# Shaping a minibinder for a Protofrankia repressor-like protein

Our target was a tetracycline repressor-like C-terminal domain-containing protein from Protofrankia, possibly just one domain of it. The site was mostly helical, with alanines and larger hydrophobic residues lying among polar and charged ones.

Here is the target sequence: MQHFGSKEALFQAASAIDFDLAGCLPGPPDELGGRVLSYLLQQLDKQPDAMLATLRSMLTHEQAAEAVRYAFLDDGAVKIAGALDGDEAALRSGLICTLLVGLIVTRHLLKIDEVEQASPERLIALLEPCLLPLLRGDNTPAAVGSG

And here is the 94-residue minibinder we started from: GISAFTFLFAAAAIASGEVEHEEYAEGLAEYIADFLEKNGHPDAAKKFKEKFEEAEKDKFEKLIKLVLDPEFAPVLAKNPVIRFLQSIAEDALN

Computed backbone of the complex, before any changes:
Amino acid sequence: MQHFGSKEALFQAASAIDFDLAGCLPGPPDELGGRVLSYLLQQLDKQPDAMLATLRSMLTHEQAAEAVRYAFLDDGAVKIAGALDGDEAALRSGLICTLLVGLIVTRHLLKIDEVEQASPERLIALLEPCLLPLLRGDNTPAAVGSG
Amino acid sequence: GISAFTFLFAAAAIASGEVEHEEYAEGLAEYIADFLEKNGHPDAAKKFKEKFEEAEKDKFEKLIKLVLDPEFAPVLAKNPVIRFLQSIAEDALN
């Protein structure tokens, strides 16, 4: 509060606020999940405070929740859906975003030991294959465990 | 222009007092002016930007006053991330 960060620390904090998935969209479709995961983890490593404060606020303040819903649709799910082929792209995109939010919550808010301590590289290696069916929009019936 | 997420996160970080807010003021103002333009208010968008650019320093303080200015505020309130900034501005000025 009374003590100044260095100019460099303040600029680093400000740059971590910049968040736009548009830069992840170009490239091989099967690698989109890895690009998005890498970008998310990189942004959180820089300065997570603004994102975490927003996530905490959305649970108790209606205006924050409304802002998050709006940004989630405008910059998250819609942008990812635009990069997907096949049926139900909007739903598949929303479920990809569900996984991304879950990662933030478990790693940075709940601080689950194994998830918090895992390296970004290890998290991507384990999570990227989980995203692949959602990215591809599997043309075969892939409802595993369906009734 | 900046994304809605960047706008939202910038507003939240400024409200928490954790970053220098001045360097984001131009990006926030550009987002707001673009919203006005795209939502049927091109004259208001031009006027908003002209009033913002009158400030040579303390641009964030100017932005806060402009988003609450009755000339712009009702239209801006229709965008939820801008409305969030308005709520922060209301708290800061009251």
């Amino acid at each position: 509060m009374q003590h100044f960060g260095s100019k460099e620390a303040l600029f680093q904090a400000a740059s971590a606020i910049d968040f736009d998935l548009a830069g992840c969209l170009p490239g091989p479709p099967d690698e989109l999940g890895g690009r998005v995961l890498s970008y998310l983890l990189q942004q959180l490593d820089k300065q997570p405070d603004a994102m975490l404060a927003t996530l905490r606020s959305m649970l108790t303040h209606e205006q924050a929740a409304e802002a998050v819903r709006y940004a989630f649709l405008d910059d998250g799910a819609v942008k990812i859906a635009g990069a997907l082929d096949g049926d139900e792209a909007a739903l598949r995109s929303g479920l990809i975003c569900t996984l991304l939010v879950g990662l933030i919550v478990t790693r940075h808010l709940l601080k689950i030991d194994e998830v918090e301590q895992a390296s970004p590289e290890r998290l991507i290696a384990l999570l990227e294959p989980c995203l692949l069916p959602l990215l591809r929009g599997d043309n075969t019936p892939a409802a595993v465990g369906s009734g | 222009g900046i994304s809605a997420f960047t706008f939202l996160f910038a507003a939240a970080a400024i409200a928490s007092g954790e970053v220098e807010h001045e360097e984001y003021a131009e990006g926030l103002a550009e987002y707001i002016a673009d919203f006005l333009e795209k939502n049927g208010h091109p004259d208001a968008a031009k006027k908003f930007k002209e009033k913002f650019e009158e400030a040579e320093k303390d641009k964030f303080e100017k932005l806060i006053k402009l988003v609450l200015d009755p000339e712009f505020a009702p239209v801006l309130a229709k965008n939820p991330v801008i409305r969030f900034l308005q709520s922060i501005a209301e708290d800061a000025l009251n």

Every structure and every verdict on binding came from computation, not measurement. In each round, a script made replacements in the best binder so far, which I'll call the template. Replaced residues always belonged to the binder, and I'll mark their partners as the target's.

## Round 1

We began with isoleucine in place of Thr6, tyrosine in place of both Phe9 and Val19, and leucine in place of Asn79. In the binder's first helix, Thr6 had hydrogen-bonded to target Asp18 and Phe19, and Phe9 had nestled against target Phe19, Ala50, Met51 and Thr54. In the loops, Val19 had grazed target Ala13, and Asn79 had met target Tyr70.

Predicted affinity fell sharply. No reliable pose emerged, so no single replacement could be blamed.

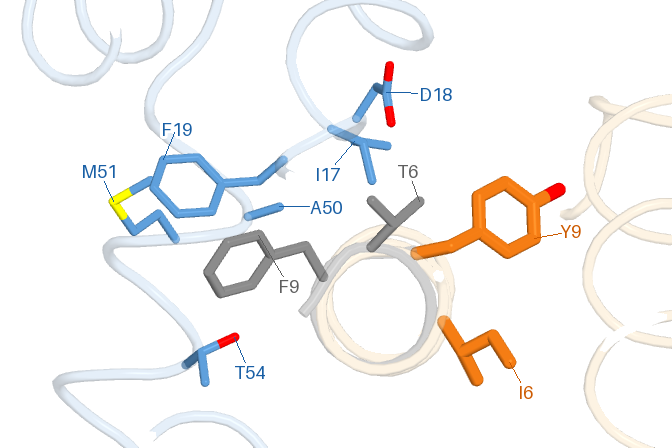
Tyrosine in place of Phe9 and isoleucine in place of Thr6, overlaid on the earlier pose near target Asp18, Phe19 and Met51, with old side chains gray, new ones orange and target residues blue. Throughout, dashed lines are the polar contacts of just the one model drawn; the text goes by what most predictions agree on, which may be fewer bonds.

## Round 2

Next came lysine in place of Ser3 and phenylalanine in place of Leu8. Ser3, just before the first helix, had hydrogen-bonded to target Asp75 and the target's Phe19 backbone. Leu8 had rested against target Thr54, Ala67 and Val68.

The variant ranked far worse and could not be placed with confidence. Either larger side chain may have crowded the interface.

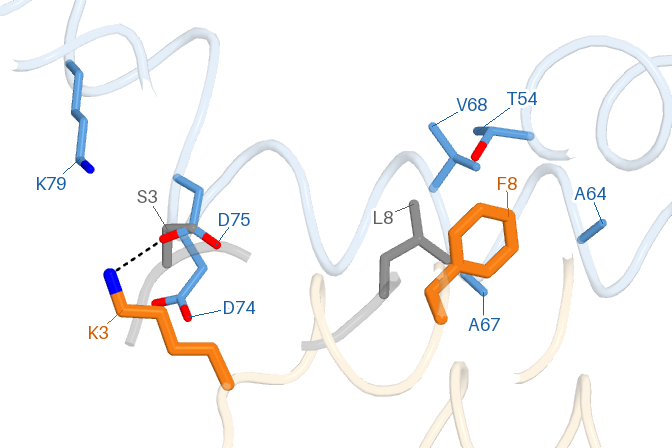
Phenylalanine in place of Leu8 and lysine in place of Ser3, with target Thr54, Val68 and Asp75.

## Round 3

This round put glutamate in place of Ser16 and glutamine in place of Tyr24. Ser16, in the first helix, had lacked a steady partner. Tyr24, in the second, had touched target Ala14 and Ile17, hydrogen-bonding to the former's backbone.

The design was predicted to bind better and became the template. Glu16 reached target Ala53, while Gln24 met target Ala16 and hydrogen-bonded to the target's Ile17 backbone. Either gain may have outweighed the loss of binder Thr6's bond to target Asp18.

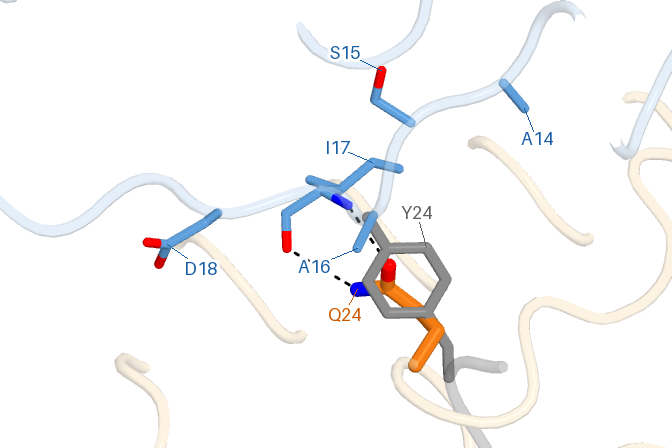
Glutamine in place of Tyr24, with target Ala14, Ala16 and Ile17.

## Round 4

Then came glutamate in place of Gln24 and arginine in place of Phe84. Gln24 had made the contacts I just described, and Phe84, in the sixth helix, had covered target Gln63, Ala64 and Ala67.

The pair was expected to hurt badly, and gave no trustworthy pose. Both introduced charge at neutral contacts, where shedding water may have been costly.

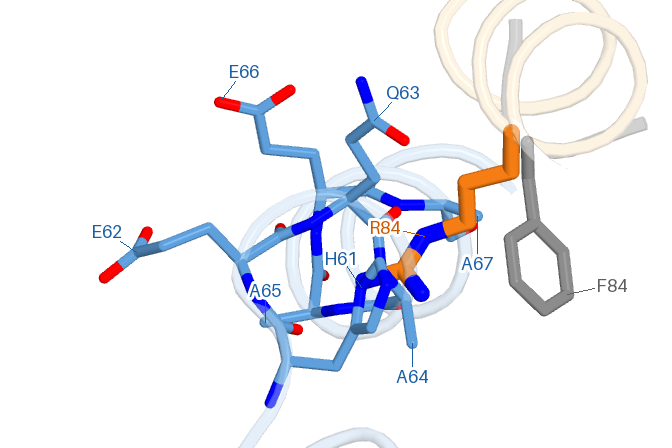
Arginine in place of Phe84, overlaid on the earlier pose near target Gln63, Ala64 and Ala67.

## Round 5

Here we had lysine in place of Ala15, a first-helix residue with no lasting target contact.

Predicted affinity rose, and the lysine was kept. It lay against target His61 and hydrogen-bonded to it, although binder Gln24 lost its bond to target Ile17. The longer side chain probably reached a partner that alanine could not.

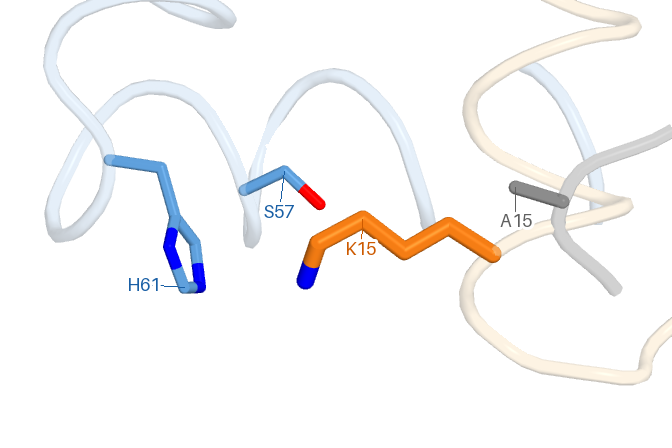
Lysine in place of Ala15, with target Ser57 and His61.

## Round 6

The script put valine in place of Phe5 and tryptophan in place of Val81. Phe5 had sat among target Phe19, Ala71, Phe72, Asp75 and Gly76. Val81, in the sixth helix, had touched target Ala67 and Tyr70.

This design was predicted to bind far worse, with its position unresolved. Valine may have left a hollow, or tryptophan may have lacked room.

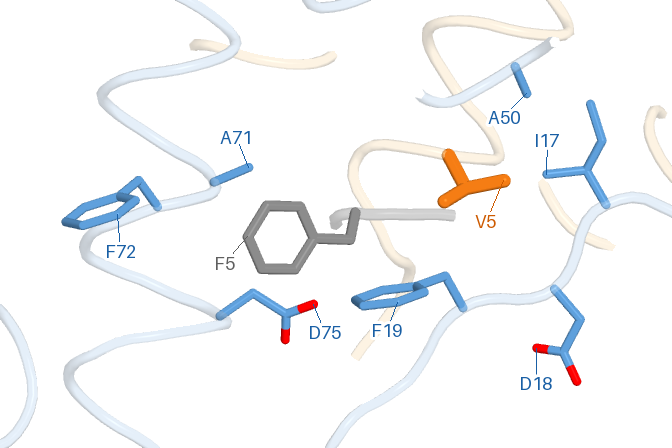
Valine in place of Phe5, overlaid on the earlier pose near target Phe19, Ala71 and Phe72.

## Round 7

Next were serine in place of Thr6 and proline in place of Glu23. Thr6 had touched target Ile17 and Asp18 and bonded to the target's Phe19 backbone. Glu23, early in the second helix, had met target Gln12.

The variant ranked better, and both replacements went forward. Ser6 kept the backbone bond, and Pro23 met target Ser15. Binder Ala10 reached target Ile17, and binder Gln24 bonded to the backbone of target Ser15 and Ile17. Together, the replacements perhaps let this stretch settle closer.

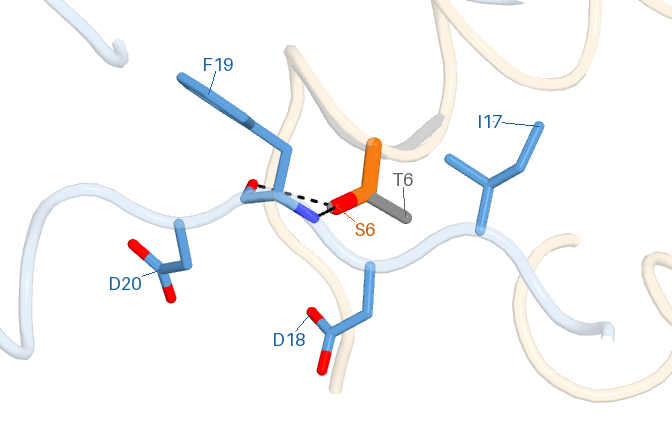
Serine in place of Thr6, with target Ile17, Asp18 and Phe19.

## Round 8

This time it was aspartate in place of Glu22, in the second helix, and glycine in place of Asp58, in a loop. Neither original had engaged the target consistently.

Predicted affinity was about unchanged, and the template stayed. The new residues found no steady partners either, which probably explained the indifference.

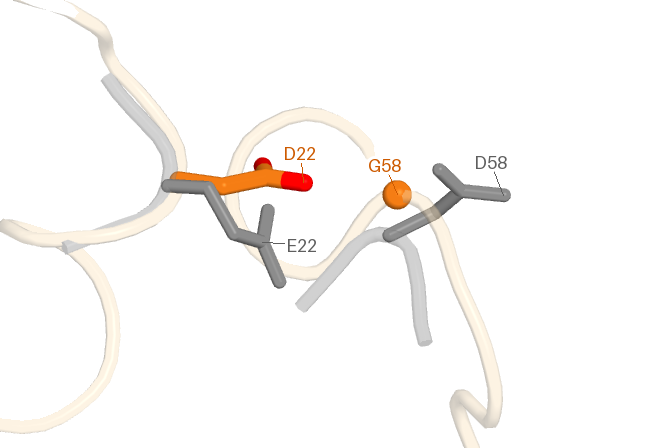
Aspartate in place of Glu22 and glycine in place of Asp58, with no target residue close enough to draw.

## Round 9

We then saw tryptophan in place of Ser6, which had hydrogen-bonded to the target's Phe19 backbone.

The design ranked worse. Tryptophan only brushed target Ser15 and Asp18, and the backbone bond vanished, as did the neighboring one from binder Ser3. A small hydroxyl-bearing residue apparently suited this exposed backbone better than a bulky ring.

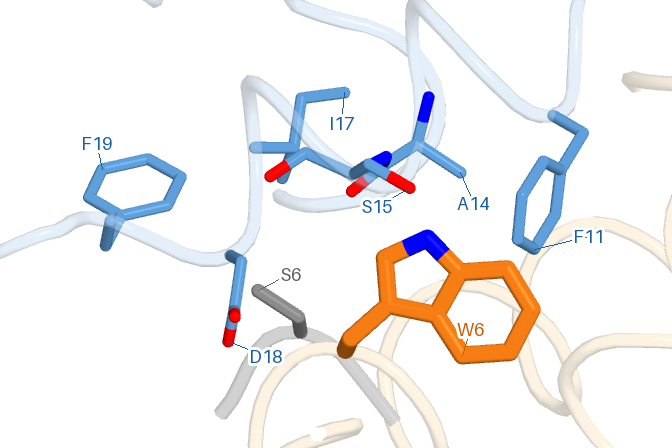
Tryptophan in place of Ser6, with target Ser15, Asp18 and Phe19.

## Round 10

The sixth helix received lysine in place of Arg83 and tyrosine in place of Phe84. Arg83 had skimmed target Gln63, while Phe84 had lain against target His61, Gln63, Ala64 and Ala67.

Predicted affinity fell steeply. Lys83 had no stable partner, Tyr84 missed target His61, and the binder shifted, losing some first-helix contacts while gaining others. The modest local changes did not readily explain so large a fall.

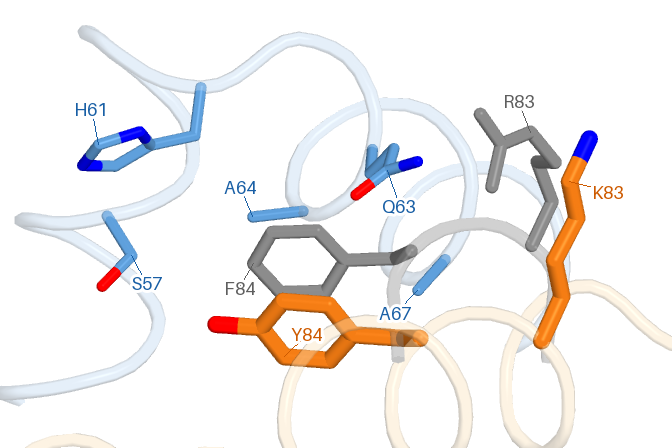
Tyrosine in place of Phe84 and lysine in place of Arg83, with target His61, Gln63 and Ala64.

## Round 11

Tyrosine in place of Phe84 returned on that same patch, now with valine in place of Glu18. This loop glutamate had formed a salt bridge with target Arg56 while sitting near the like charge of target Asp49.

The result ranked about level and was not kept. Val18 touched target Asp49, perhaps giving up attraction and repulsion together, and Tyr84 sat as in the previous round. That cast suspicion on Lys83 for the earlier fall, without isolating it.

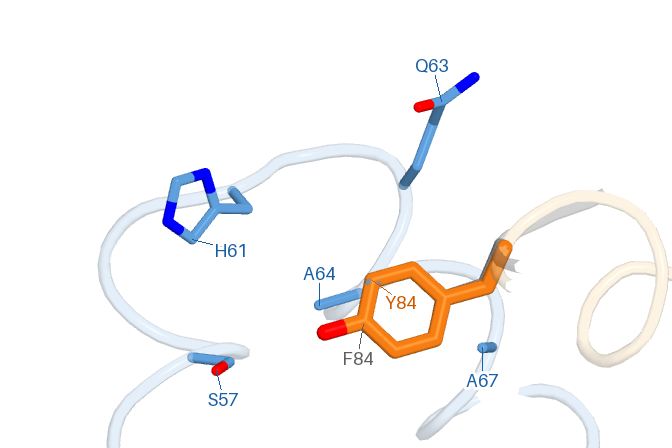
Tyrosine in place of Phe84, with target Gln63, Ala64 and Ala67.

## Round 12

Back in the first helix, we had glycine in place of Ala4 and valine in place of Phe9. Ala4 had touched target Ala71 and Asp75, and Phe9 target Phe19, Ala50, Met51 and Thr54.

The pair was expected to hurt. Gly4 made only glancing contact, and Val9 gained target Ile17 but lost target Met51 and Thr54. Binder Ser3 and Phe5 also lost contacts with target Asp75. The smaller residues probably underfilled the interface.

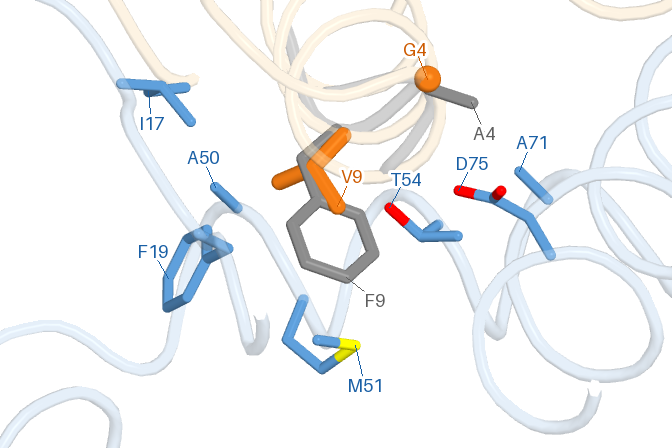
Valine in place of Phe9 and glycine in place of Ala4, with target Phe19, Met51 and Ala71.

## Round 13

Next came lysine in place of Ala4, beside target Ala71 and Asp75, and isoleucine in place of Tyr31, a second-helix residue that had grazed target Tyr70.

The design ranked far worse. Lys4 formed salt bridges with target Asp74 and Asp75, but binder Ser3 and Phe5 lost their hydrogen bonds to the latter, and Ile31 had no steady partner. Lysine may have displaced more useful interactions, or losing the tyrosine may have unsettled the binder.

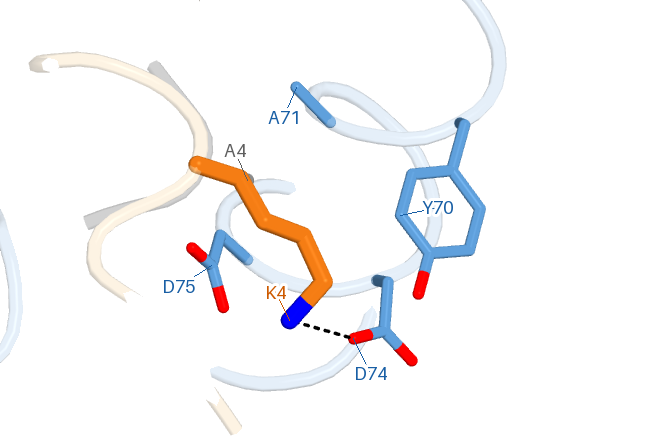
Lysine in place of Ala4, with target Tyr70, Asp74 and Asp75.

## Round 14

This round put alanine in place of Pro80, which had begun the sixth helix against target Glu66 and Tyr70.

Predicted affinity fell a long way. Alanine kept those partners, yet the pose moved, and binder Phe5 lost its backbone bond to target Asp75. I would infer that proline's rigidity helped position the binder.

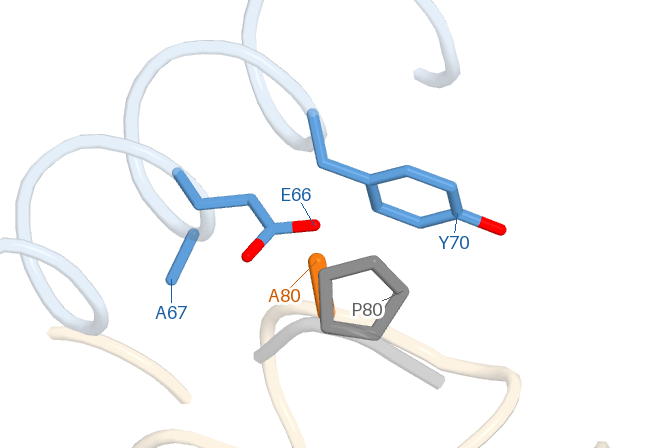
Alanine in place of Pro80, with target Glu66, Ala67 and Tyr70.

## Round 15

Here phenylalanine went in place of both Leu8 and Arg83. Leu8 had fitted against target Thr54, Ala67 and Val68, while Arg83 had just reached target Gln63.

The variant was predicted to bind far worse, and no dependable pose appeared. Phe8 was shared with round 2, suggesting too little room for a ring, although it was never tested alone.

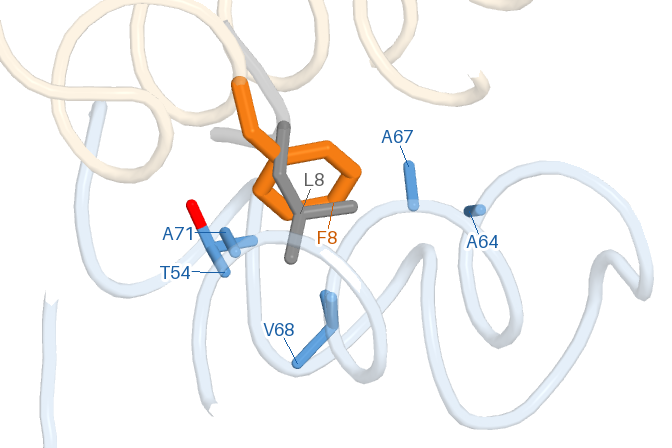
Phenylalanine in place of Leu8, with target Thr54, Ala67 and Val68.

## Round 16

The first helix took leucine in place of Phe5, isoleucine in place of Phe9, tryptophan in place of Ala12 and lysine in place of Glu16. The phenylalanines had shared target Phe19, and Ala12 had touched target Ala53 and Thr54. Glu16 had by now bonded to target Arg56 and Ser57.

This combination ranked far worse. Trp12 bonded to the target's Ala53 backbone, but Leu5 lost target Phe72, Asp75 and Gly76, Ile9 lost target Thr54, and Lys16 found no partner. Lost aromatic packing and a positive charge near target Arg56 were both plausible causes.

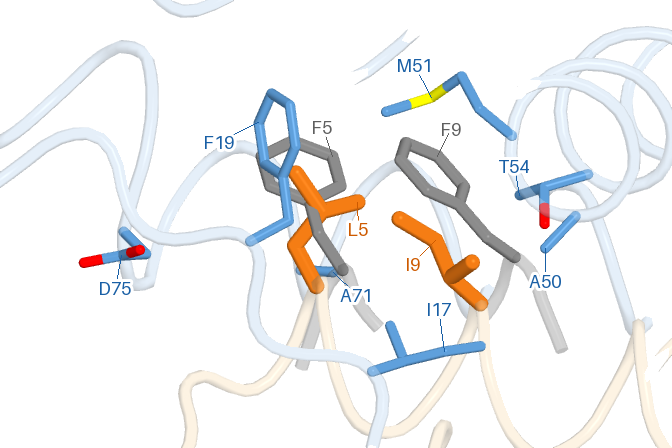
Isoleucine in place of Phe9 and leucine in place of Phe5, with target Phe19, Met51 and Ala71.

## Round 17

Then came serine in place of Ala12, glycine in place of Asp58, leucine in place of Val81 and tyrosine in place of Phe84. Ala12 had met target Ala53 and Thr54, Val81 target Ala67 and Tyr70, and Phe84 the patch around target Ala64. Asp58 had lacked a partner.

Predicted affinity rose, and this became the template. Ser12 added a hydrogen bond to target Thr54, Leu81 kept valine's partners, Tyr84 still covered target Ala64, and binder Leu8 reached target Ala71. Gly58, still unengaged, and Tyr84 had each appeared in neutral rounds, making Ser12 or Leu81 the likelier contributor.

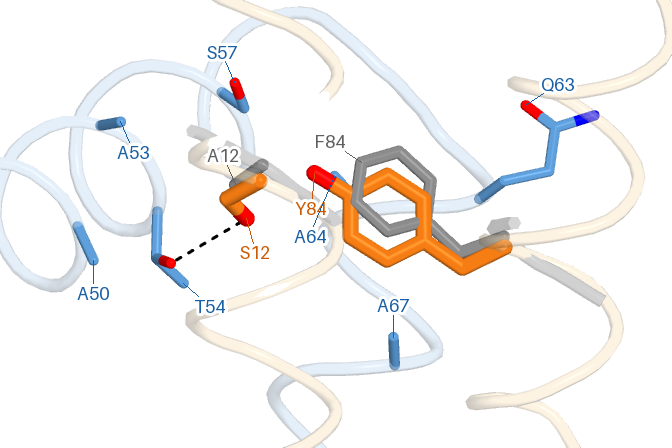
Tyrosine in place of Phe84 and serine in place of Ala12, with target Ala53, Thr54 and Ala64.

## Round 18

The loop after the first helix received leucine in place of Val19 and valine in place of Glu20. Both originals had touched target Ala13. Glu20 had also bonded to it, backbone to backbone, and met target Ala14.

The design was predicted to bind worse and was dropped. Neither new residue held a contact, and binder Glu16 lost its bond to target Ser57. The replacements may have changed how the loop lay.

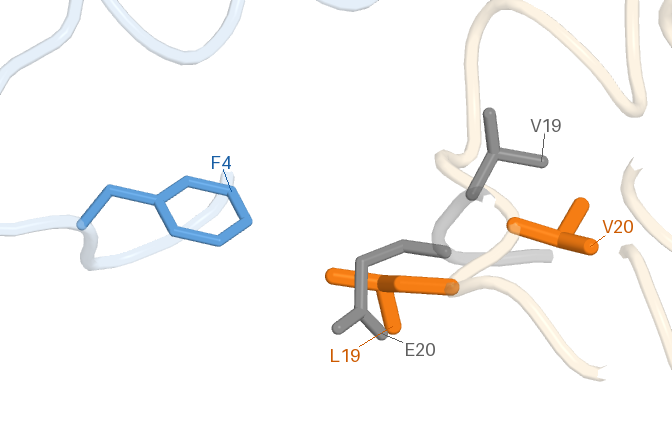
Leucine in place of Val19 and valine in place of Glu20, with the old binder overlaid on the new pose near target Phe4.

## What the predictions favored

The best design came from round 17 and ranked far better than the start. It carried Ser6, Ser12, Lys15, Glu16, Pro23, Gln24, Gly58, Leu81 and Tyr84.

Here is its sequence: GISAFSFLFAASAIKEGEVEHEPQAEGLAEYIADFLEKNGHPDAAKKFKEKFEEAEKGKFEKLIKLVLDPEFAPVLAKNPLIRYLQSIAEDALN

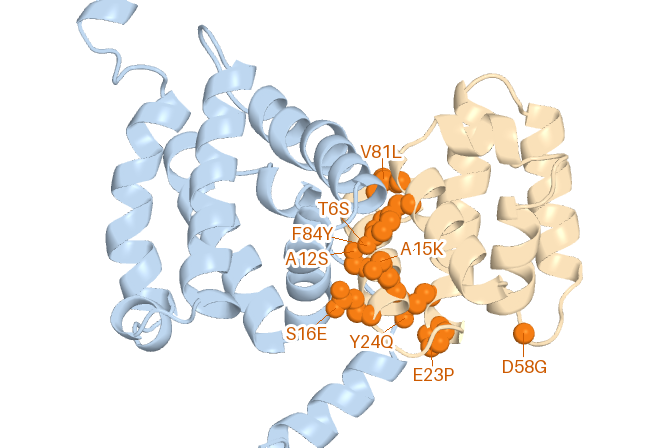
The whole final complex, with the target pale blue, the binder pale orange and side chains that differ from the start as orange spheres.

So what did this target want? The predictions favored a binder whose first helix laid aromatic Phe5 and Phe9 around target Phe19, with compact Ala4 and aliphatic Leu8 alongside. Small hydroxyl groups at binder positions 3, 6 and 12 supplied hydrogen bonds. Farther along, Lys15, Glu16 and Gln24 offered longer polar side chains, with only the lysine's predicted benefit shown in isolation. The sixth helix contributed rigid Pro80, a medium-sized aliphatic residue at 81 and an aromatic ring at 84.

The predictions disfavored tryptophan at binder position 6 and alanine at 80. Less certainly, because the replacements came in groups, they argued against extra bulk at 3, 4 and 8, smaller residues at 5 and 9, new charge at 24 or 84, and disturbing Arg83 or the loop at 19 and 20. New contacts were expected to help when the core packing and the hydrogen bonds to target Phe19 and Asp75 survived.